# Side-chain changes in a minibinder designed against a bacterial ester cyclase

The target was a bacterial ester cyclase, or possibly one domain of that protein.

Target sequence: MNAEQALKGSLEAFSAHDADAFASFFAEGASAYDPQYPEPLRGKDAIRKDIEDFITALPDLSARMLSLVGNSDVAAAEMEITGTHTGPFVTPEGTVPPTNKTLRMQVGLFVRVDGEGKIVENNRYYDMMSVANQLGLS

The binding site lay mainly across its β-strands and the adjoining loops. The binder, 68 residues long, met this surface with its second and third helices and the loop between them.

Starting binder: SIAEELAEEVVREAAKVYPPSVVKKFKEDANIAANNDEDEEINEEILRIMLKVIEKRRKRLEKAKGLS

This is the structural model for those sequences.
């Protein structure tokens, strides 16, 4: 499985709200970098929990892939996520009660895979201030 | 090469709108993409996605300043 297929499959699993399937695309020792965390997420369990927490916060989320390109080793994508903040939002700084506000965000993604085609690094690029503003937290 | 030029542009543009720690991540990603030896057109497309992400942040920051 090449990096483009791995990224595509992980995003399809995310779009299906399937945190287990999402995590299955990652190597055991994978790292995920996300601007909301001061340190990277490390390991499949942390990566799974992060996605599960986000789905819990926005249980109606819809995601679409705006672009995807990759080869055997690396891939990049742009994704648009929309949803309503109707569940508790677990963050590193605490749990934010539902605001019932609509969230629309675009996320840039870059991944690298190992020789078995499992994601070893997942870098997320998005505007965290825009997210906070949309939820009324700024 | 075109990919090398795009990687340098990614770093320059990211530095305008992201803190140093994020610029470092962009630089690492861009260098990996530019030095991939498979398909130069795909490497260029990966780098152009990074530039689109950076440009969207720049536009958002400019809009926020204009609202103040």
């Amino acid at each position: 499985m090449n990096a483009e297929q791995a990224l595509k499959g992980s995003l399809e699993a995310f779009s299906a709200h399937d945190a287990d399937a999402f995590a299955s695309f990652f190597a055991e020792g994978a790292s995920a970098y996300d601007p909301q965390y001061p340190e990277p997420l490390r390991g499949k369990d942390a990566i799974r929990k992060d996605i599960e927490d986000f789905i819990t916060a926005l249980p109606d989320l819809s995601a679409r892939m705006l672009s995807l390109v990759g080869n055997s080793d690396v891939a990049a994508a742009e994704m648009e996520i929309t949803g309503t903040h109707t569940g508790p939002f677990v963050t590193p700084e605490g749990t934010v009660p539902p605001t019932n506000k609509t969230l629309r965000m675009q996320v840039g993604l870059f991944v690298r895979v190992d020789g078995e085609g499992k994601i070893v690094e997942n870098n997320r690029y998005y505007d965290m201030m825009s997210v906070a503003n949309q939820l009324g937290l700024s | 090469s075109i990919a090398e030029e795009l990687a340098e542009e990614v770093v320059r543009e990211a530095a305008k709108v992201y803190p140093p720690s994020v610029v470092k991540k962009f630089k690492e990603d861009a260098n990996i993409a530019a030095n991939n030896d498979e398909d130069e057109e795909i490497n260029e497309e990966i780098l152009r996605i990074m530039l689109k992400v950076i440009e969207k942040r720049r536009k958002r920051l400019e809009k926020a300043k204009g609202l103040s």

All structures and effects described here came from computational predictions assessed at the interface, and none was measured. Each trial made one change to the running best, initially the starting binder, and only improvements were carried forward.

## Trial 1. Binder position 45

Valine was introduced in place of Glu45, a third-helix residue resting against target Val69. The change was expected to weaken the complex. Valine still touched Val69, so the contacts did not explain the loss. The position may be partly exposed to water, which would suit a charged side chain.

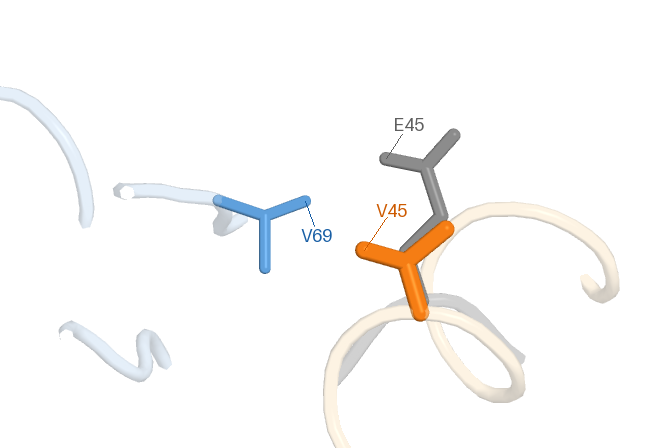
Valine in place of Glu45 near target Val69, with the old side chain gray, the new one orange and target residues blue. Dashes in these pictures mark polar contacts in a single prediction; the description keeps to bonds found in a majority of the models.

## Trial 2. Binder position 45

Tryptophan was tried in place of the same Glu45, again beside target Val69. It sharply decreased the predicted affinity. The large ring reached no additional target residue. Both hydrophobic replacements thus did worse than glutamate, suggesting that a hydrophobic neighbour alone was too little reason to remove the charge.

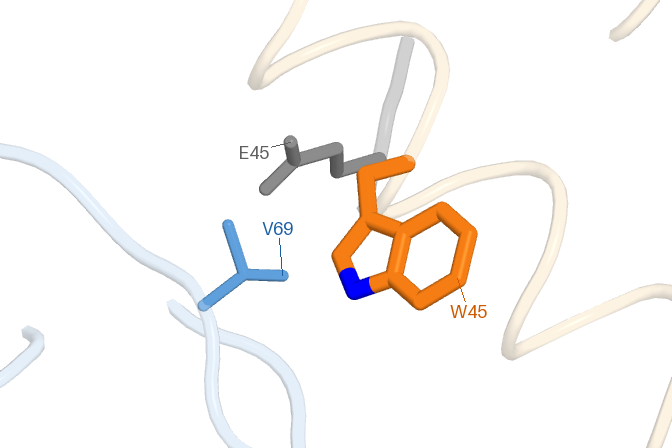
Tryptophan in place of Glu45, with target Val69.

## Trial 3. Binder position 53

The binder received isoleucine in place of Val53, which lay over target Gly108 from the third helix. It was predicted to bind like the running best. Isoleucine kept that contact and reached target Tyr125, but binder Ile32 and Ile42 lost touch with target Arg112 and Val69, respectively, perhaps offsetting the gain.

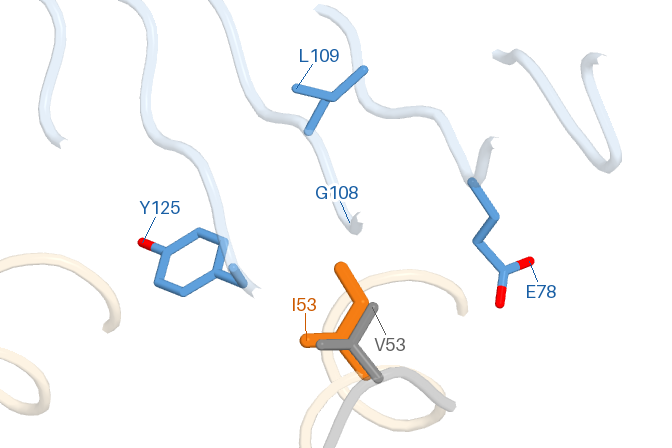
Isoleucine in place of Val53, with target Glu78, Gly108, Leu109 and Tyr125.

## Trial 4. Binder position 36

Lysine was put in place of Asn36, a loop residue hydrogen-bonded to target Asn71 and Asp73. The complex was expected to remain about as strong. Lysine lay against both residues and formed a salt bridge with Asp73, apparently an even exchange for the hydrogen bonds.

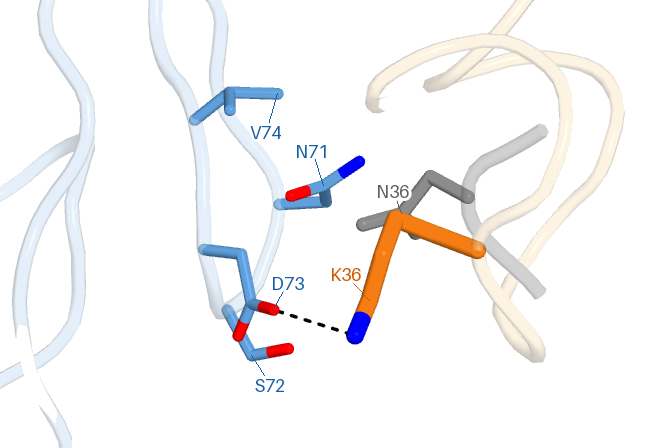
Lysine in place of Asn36, with target Asn71, Ser72, Asp73 and Val74.

## Trial 5. Binder position 26

Methionine was introduced in place of Phe26, which leaned on target Tyr125 from the second helix. This did not appreciably alter the predicted affinity. Methionine preserved the contact, suggesting that a long hydrophobic side chain could stand in for the aromatic ring.

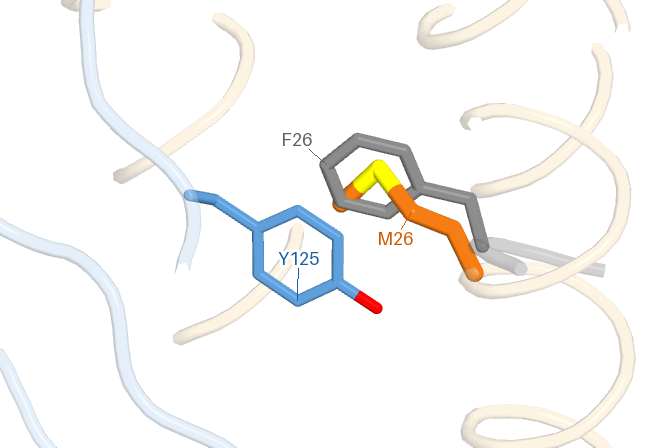
Methionine in place of Phe26, with target Tyr125.

## Trial 6. Binder position 53

Alanine was tested in place of Val53, the residue covering target Gly108. The binder was predicted to bind worse than the running best. Alanine held no consistent contact, and binder Val22 parted from target Tyr125. Because glycine has no side chain, the binder probably had to fill the space above it, as valine and isoleucine could.

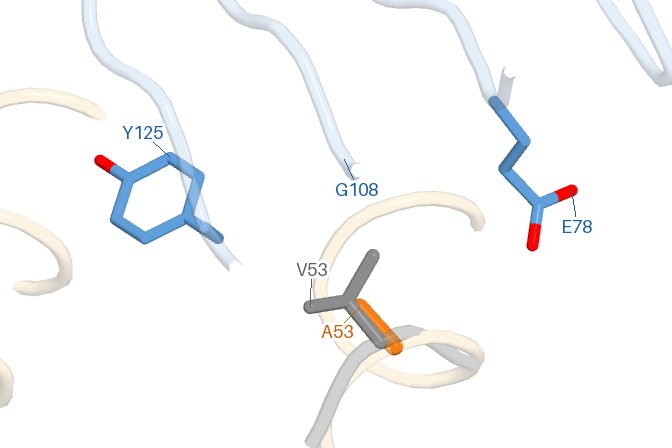
Alanine in place of Val53, with target Glu78, Gly108 and Tyr125.

## Trial 7. Binder position 50

The third helix received isoleucine in place of Met50, which rested on target Phe110. A weaker complex was expected. Isoleucine still met Phe110, but the second helix loosened: binder Val22 and Lys25 left target Tyr125, and Ile32 left Phe110. The shorter, branched side chain may have fitted less easily than flexible methionine.

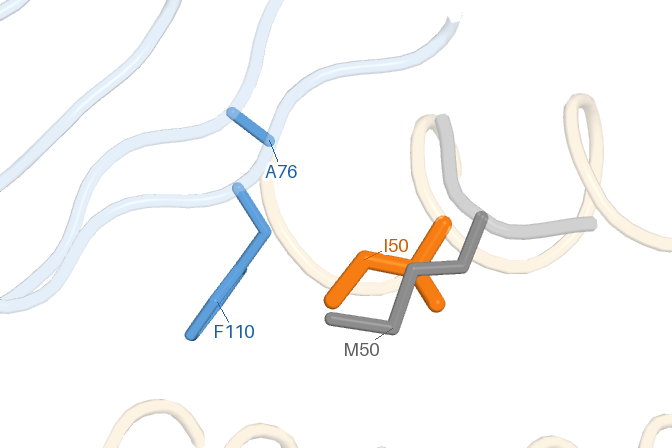
Isoleucine in place of Met50, with target Ala76 and Phe110.

## Trial 8. Binder position 60

Glutamine was put in place of Arg60, which formed a salt bridge with target Asp127 from late in the third helix. The change increased the predicted affinity and was carried forward.

Glutamine hydrogen-bonded to Asp127 instead. Elsewhere, binder Tyr18, Val22 and Phe26 gained contacts with target Tyr125, Tyr33 and Phe110, respectively, while Lys25 lost Tyr125 and Asp29 lost both Tyr125 and Phe110. The benefit may have come from this resettling, since the local exchange did not obviously explain it.

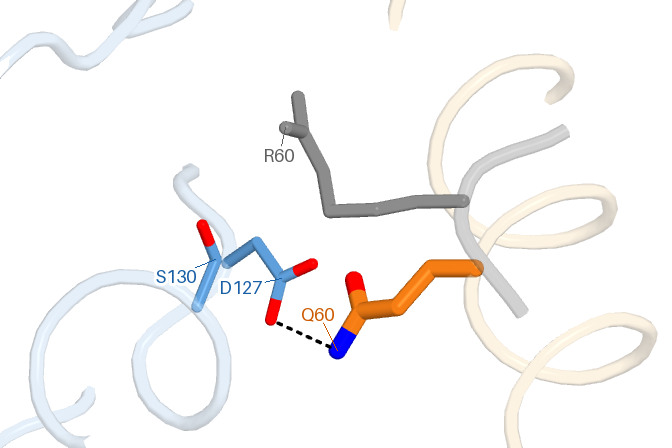
Glutamine in place of Arg60, with target Asp127 and Ser130.

## Trial 9. Binder position 49

Histidine was tried in place of Ile49, a third-helix residue nestled against target Val69, Ala76 and Glu78. Modelled binding was worse than that of the running best. Histidine kept these neighbours and added a hydrogen bond to target Ser67, but binder Tyr18 and Phe26 lost their newly gained contacts. A polar ring probably suited this largely nonpolar patch less well.

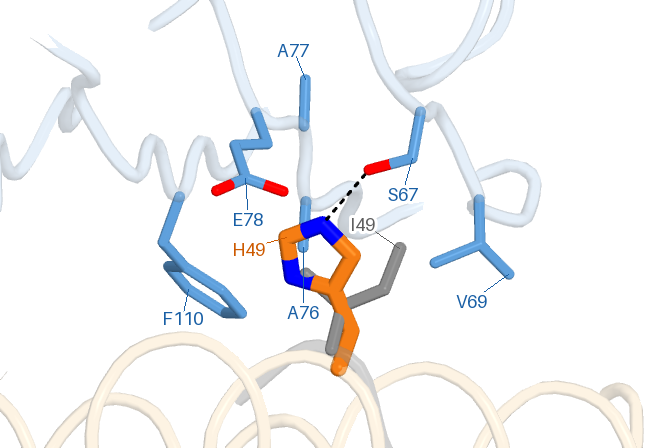
Histidine in place of Ile49, with target Ser67, Val69, Ala76, Ala77, Glu78 and Phe110.

## Trial 10. Binder position 42

Valine was introduced in place of Ile42, which touched target Gly70 and Asn71 near the start of the third helix. This was expected to weaken the complex. Valine retained both contacts and added target Val69, leaving no clear local explanation, although binder Val22 lost its contact with target Tyr33.

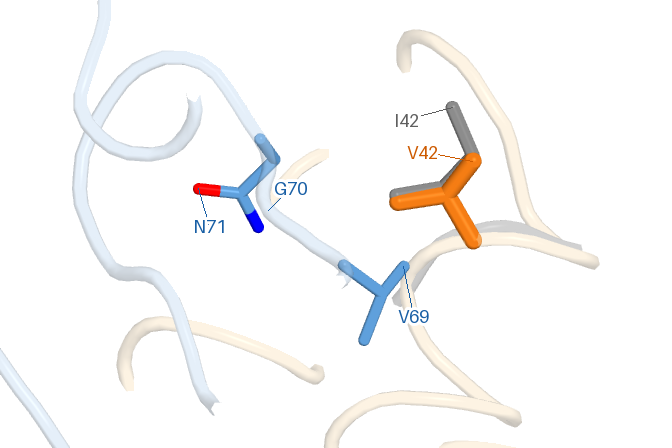
Valine in place of Ile42, with target Val69, Gly70 and Asn71.

## Trial 11. Binder position 26

Glycine was tested in place of Phe26, which by then touched both Phe110 and Tyr125 of the target. The predicted affinity fell steeply. The variant could not be positioned reliably on the target, so its contacts were unknown. Glycine removed the hydrophobic bulk that methionine had preserved, and may also have destabilized the helix.

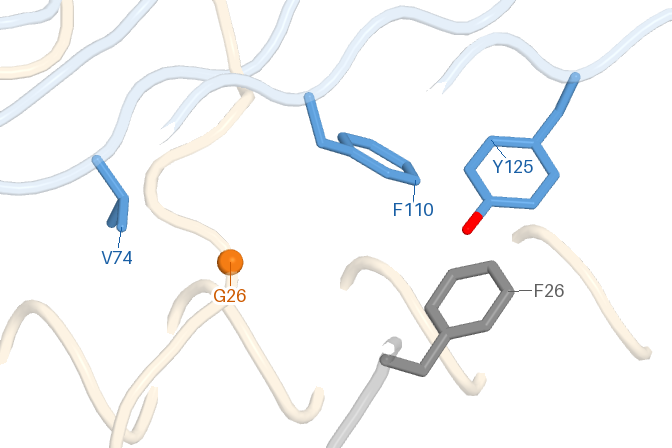
Glycine in place of Phe26, overlaid on the earlier design's pose, with target Val74, Phe110 and Tyr125.

## Trial 12. Binder position 29

The second helix received phenylalanine in place of Asp29, which hydrogen-bonded to target Asn123 but sat near the similarly charged target Glu121. The binder was predicted to bind far better than the running best, and the change joined Gln60 in all later designs.

The ring settled against target Val74, Ala75, Phe110 and Val111. Covering this hydrophobic surface and removing the repulsion probably outweighed the lost hydrogen bond, though the trial could not separate the two benefits.

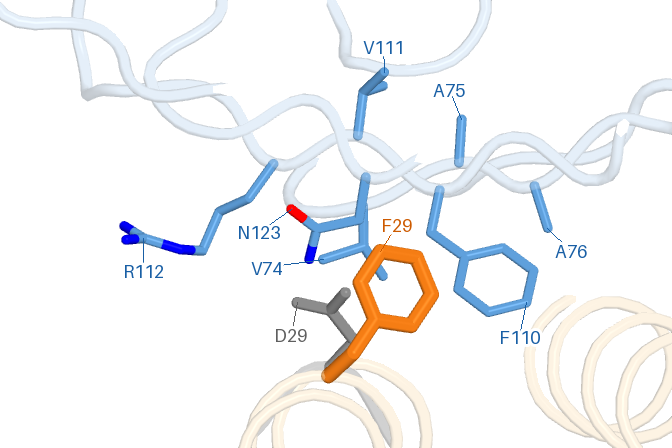
Phenylalanine in place of Asp29, with target Val74, Ala75, Ala76, Phe110, Val111, Arg112 and Asn123.

## Trial 13. Binder position 38

Aspartate was put in place of Glu38, a loop residue hydrogen-bonded to target Ser72, including its backbone. The complex was expected to be essentially unchanged in strength. Aspartate kept this bonding and also touched target Asn71, so either length of acidic side chain appeared adequate.

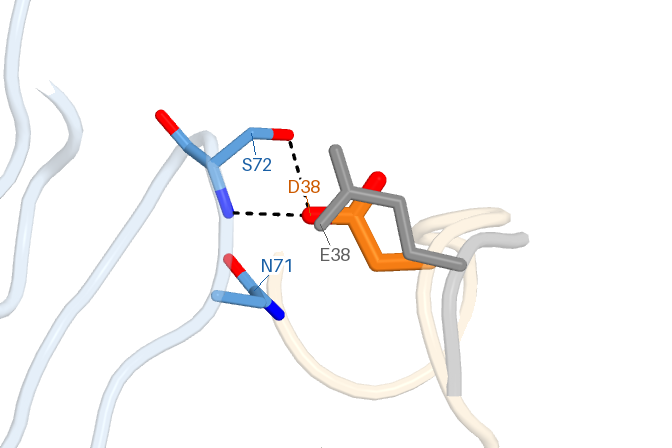
Aspartate in place of Glu38, with target Asn71 and Ser72.

## Trial 14. Binder position 26

Tyrosine was tried in place of Phe26, which lay against target Phe110 and Tyr125. The predicted affinity stayed about the same. The ring kept both partners, and its hydroxyl found no hydrogen bond with the target. As with methionine, hydrophobic bulk seemed to be what mattered.

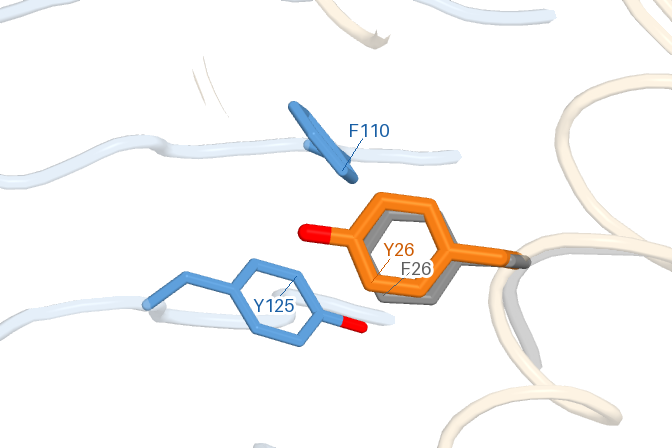
Tyrosine in place of Phe26, with target Phe110 and Tyr125.

## Trial 15. Binder position 33

Valine was introduced in place of Ala33, a second-helix residue that only grazed target Asn71 and Val74. Modelled binding resembled that of the running best. Valine merely brushed Val74, suggesting that the added bulk covered little new target surface.

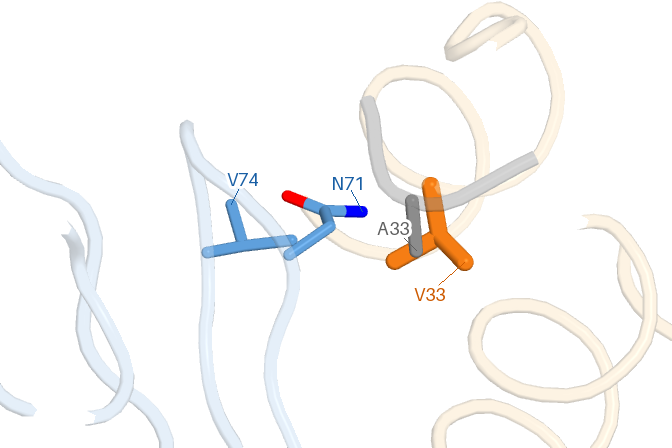
Valine in place of Ala33, with target Asn71 and Val74.

## Trial 16. Binder position 32

Alanine was tested in place of Ile32, which rested against target Asp73 and Val74 from the second helix. Little change in the strength of the complex was expected. Alanine made only glancing contact with target Asn71 and Val74, while binder Phe29 additionally reached target Arg112 and Glu121, possibly compensating.

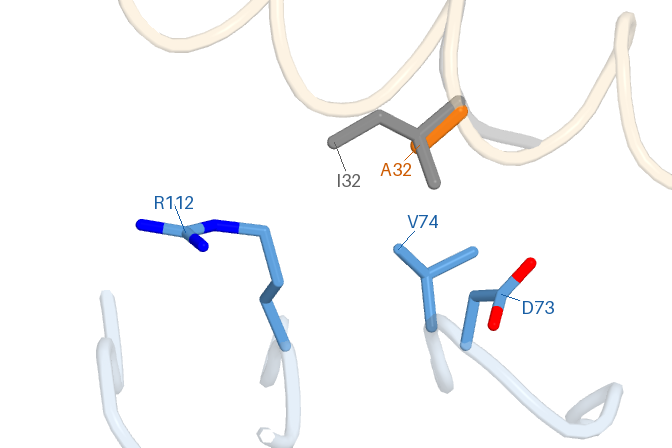
Alanine in place of Ile32, with target Asp73, Val74 and Arg112.

## The final design and what the target favored

The best design was that of trial 12, carrying glutamine in place of Arg60 and phenylalanine in place of Asp29. It was predicted to bind far better than the starting binder, with a confidently modelled interface.

Final binder: SIAEELAEEVVREAAKVYPPSVVKKFKEFANIAANNDEDEEINEEILRIMLKVIEKRRKQLEKAKGLS

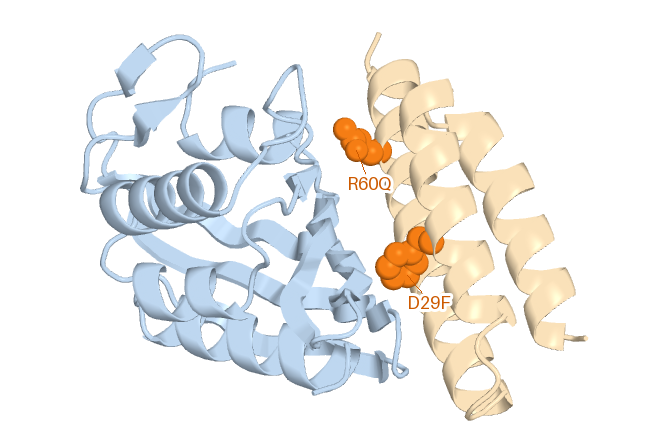
The final complex, with the target pale blue, the binder pale orange and the changed side chains as orange spheres.

The predictions favored hydrophobic coverage around target Phe110 and Tyr125. Binder position 29 did far better with phenylalanine than with aspartate, and position 26 needed bulk, supplied by phenylalanine, tyrosine or methionine. Along the third helix, they favored isoleucine at 42 and 49, methionine at 50, and valine or isoleucine at 53, over target Gly108.

Polar side chains suited the margins: glutamate at 45, asparagine or lysine at 36, either acid at 38, and glutamine rather than arginine at 60. Positions 32 and 33 tolerated the size changes tried.

The predictions argued against stripping bulk from 26 or 53, placing an acid at 29 near target Glu121, putting histidine at 49, or making 45 hydrophobic. An added hydrogen bond or salt bridge did not by itself ensure better predicted binding.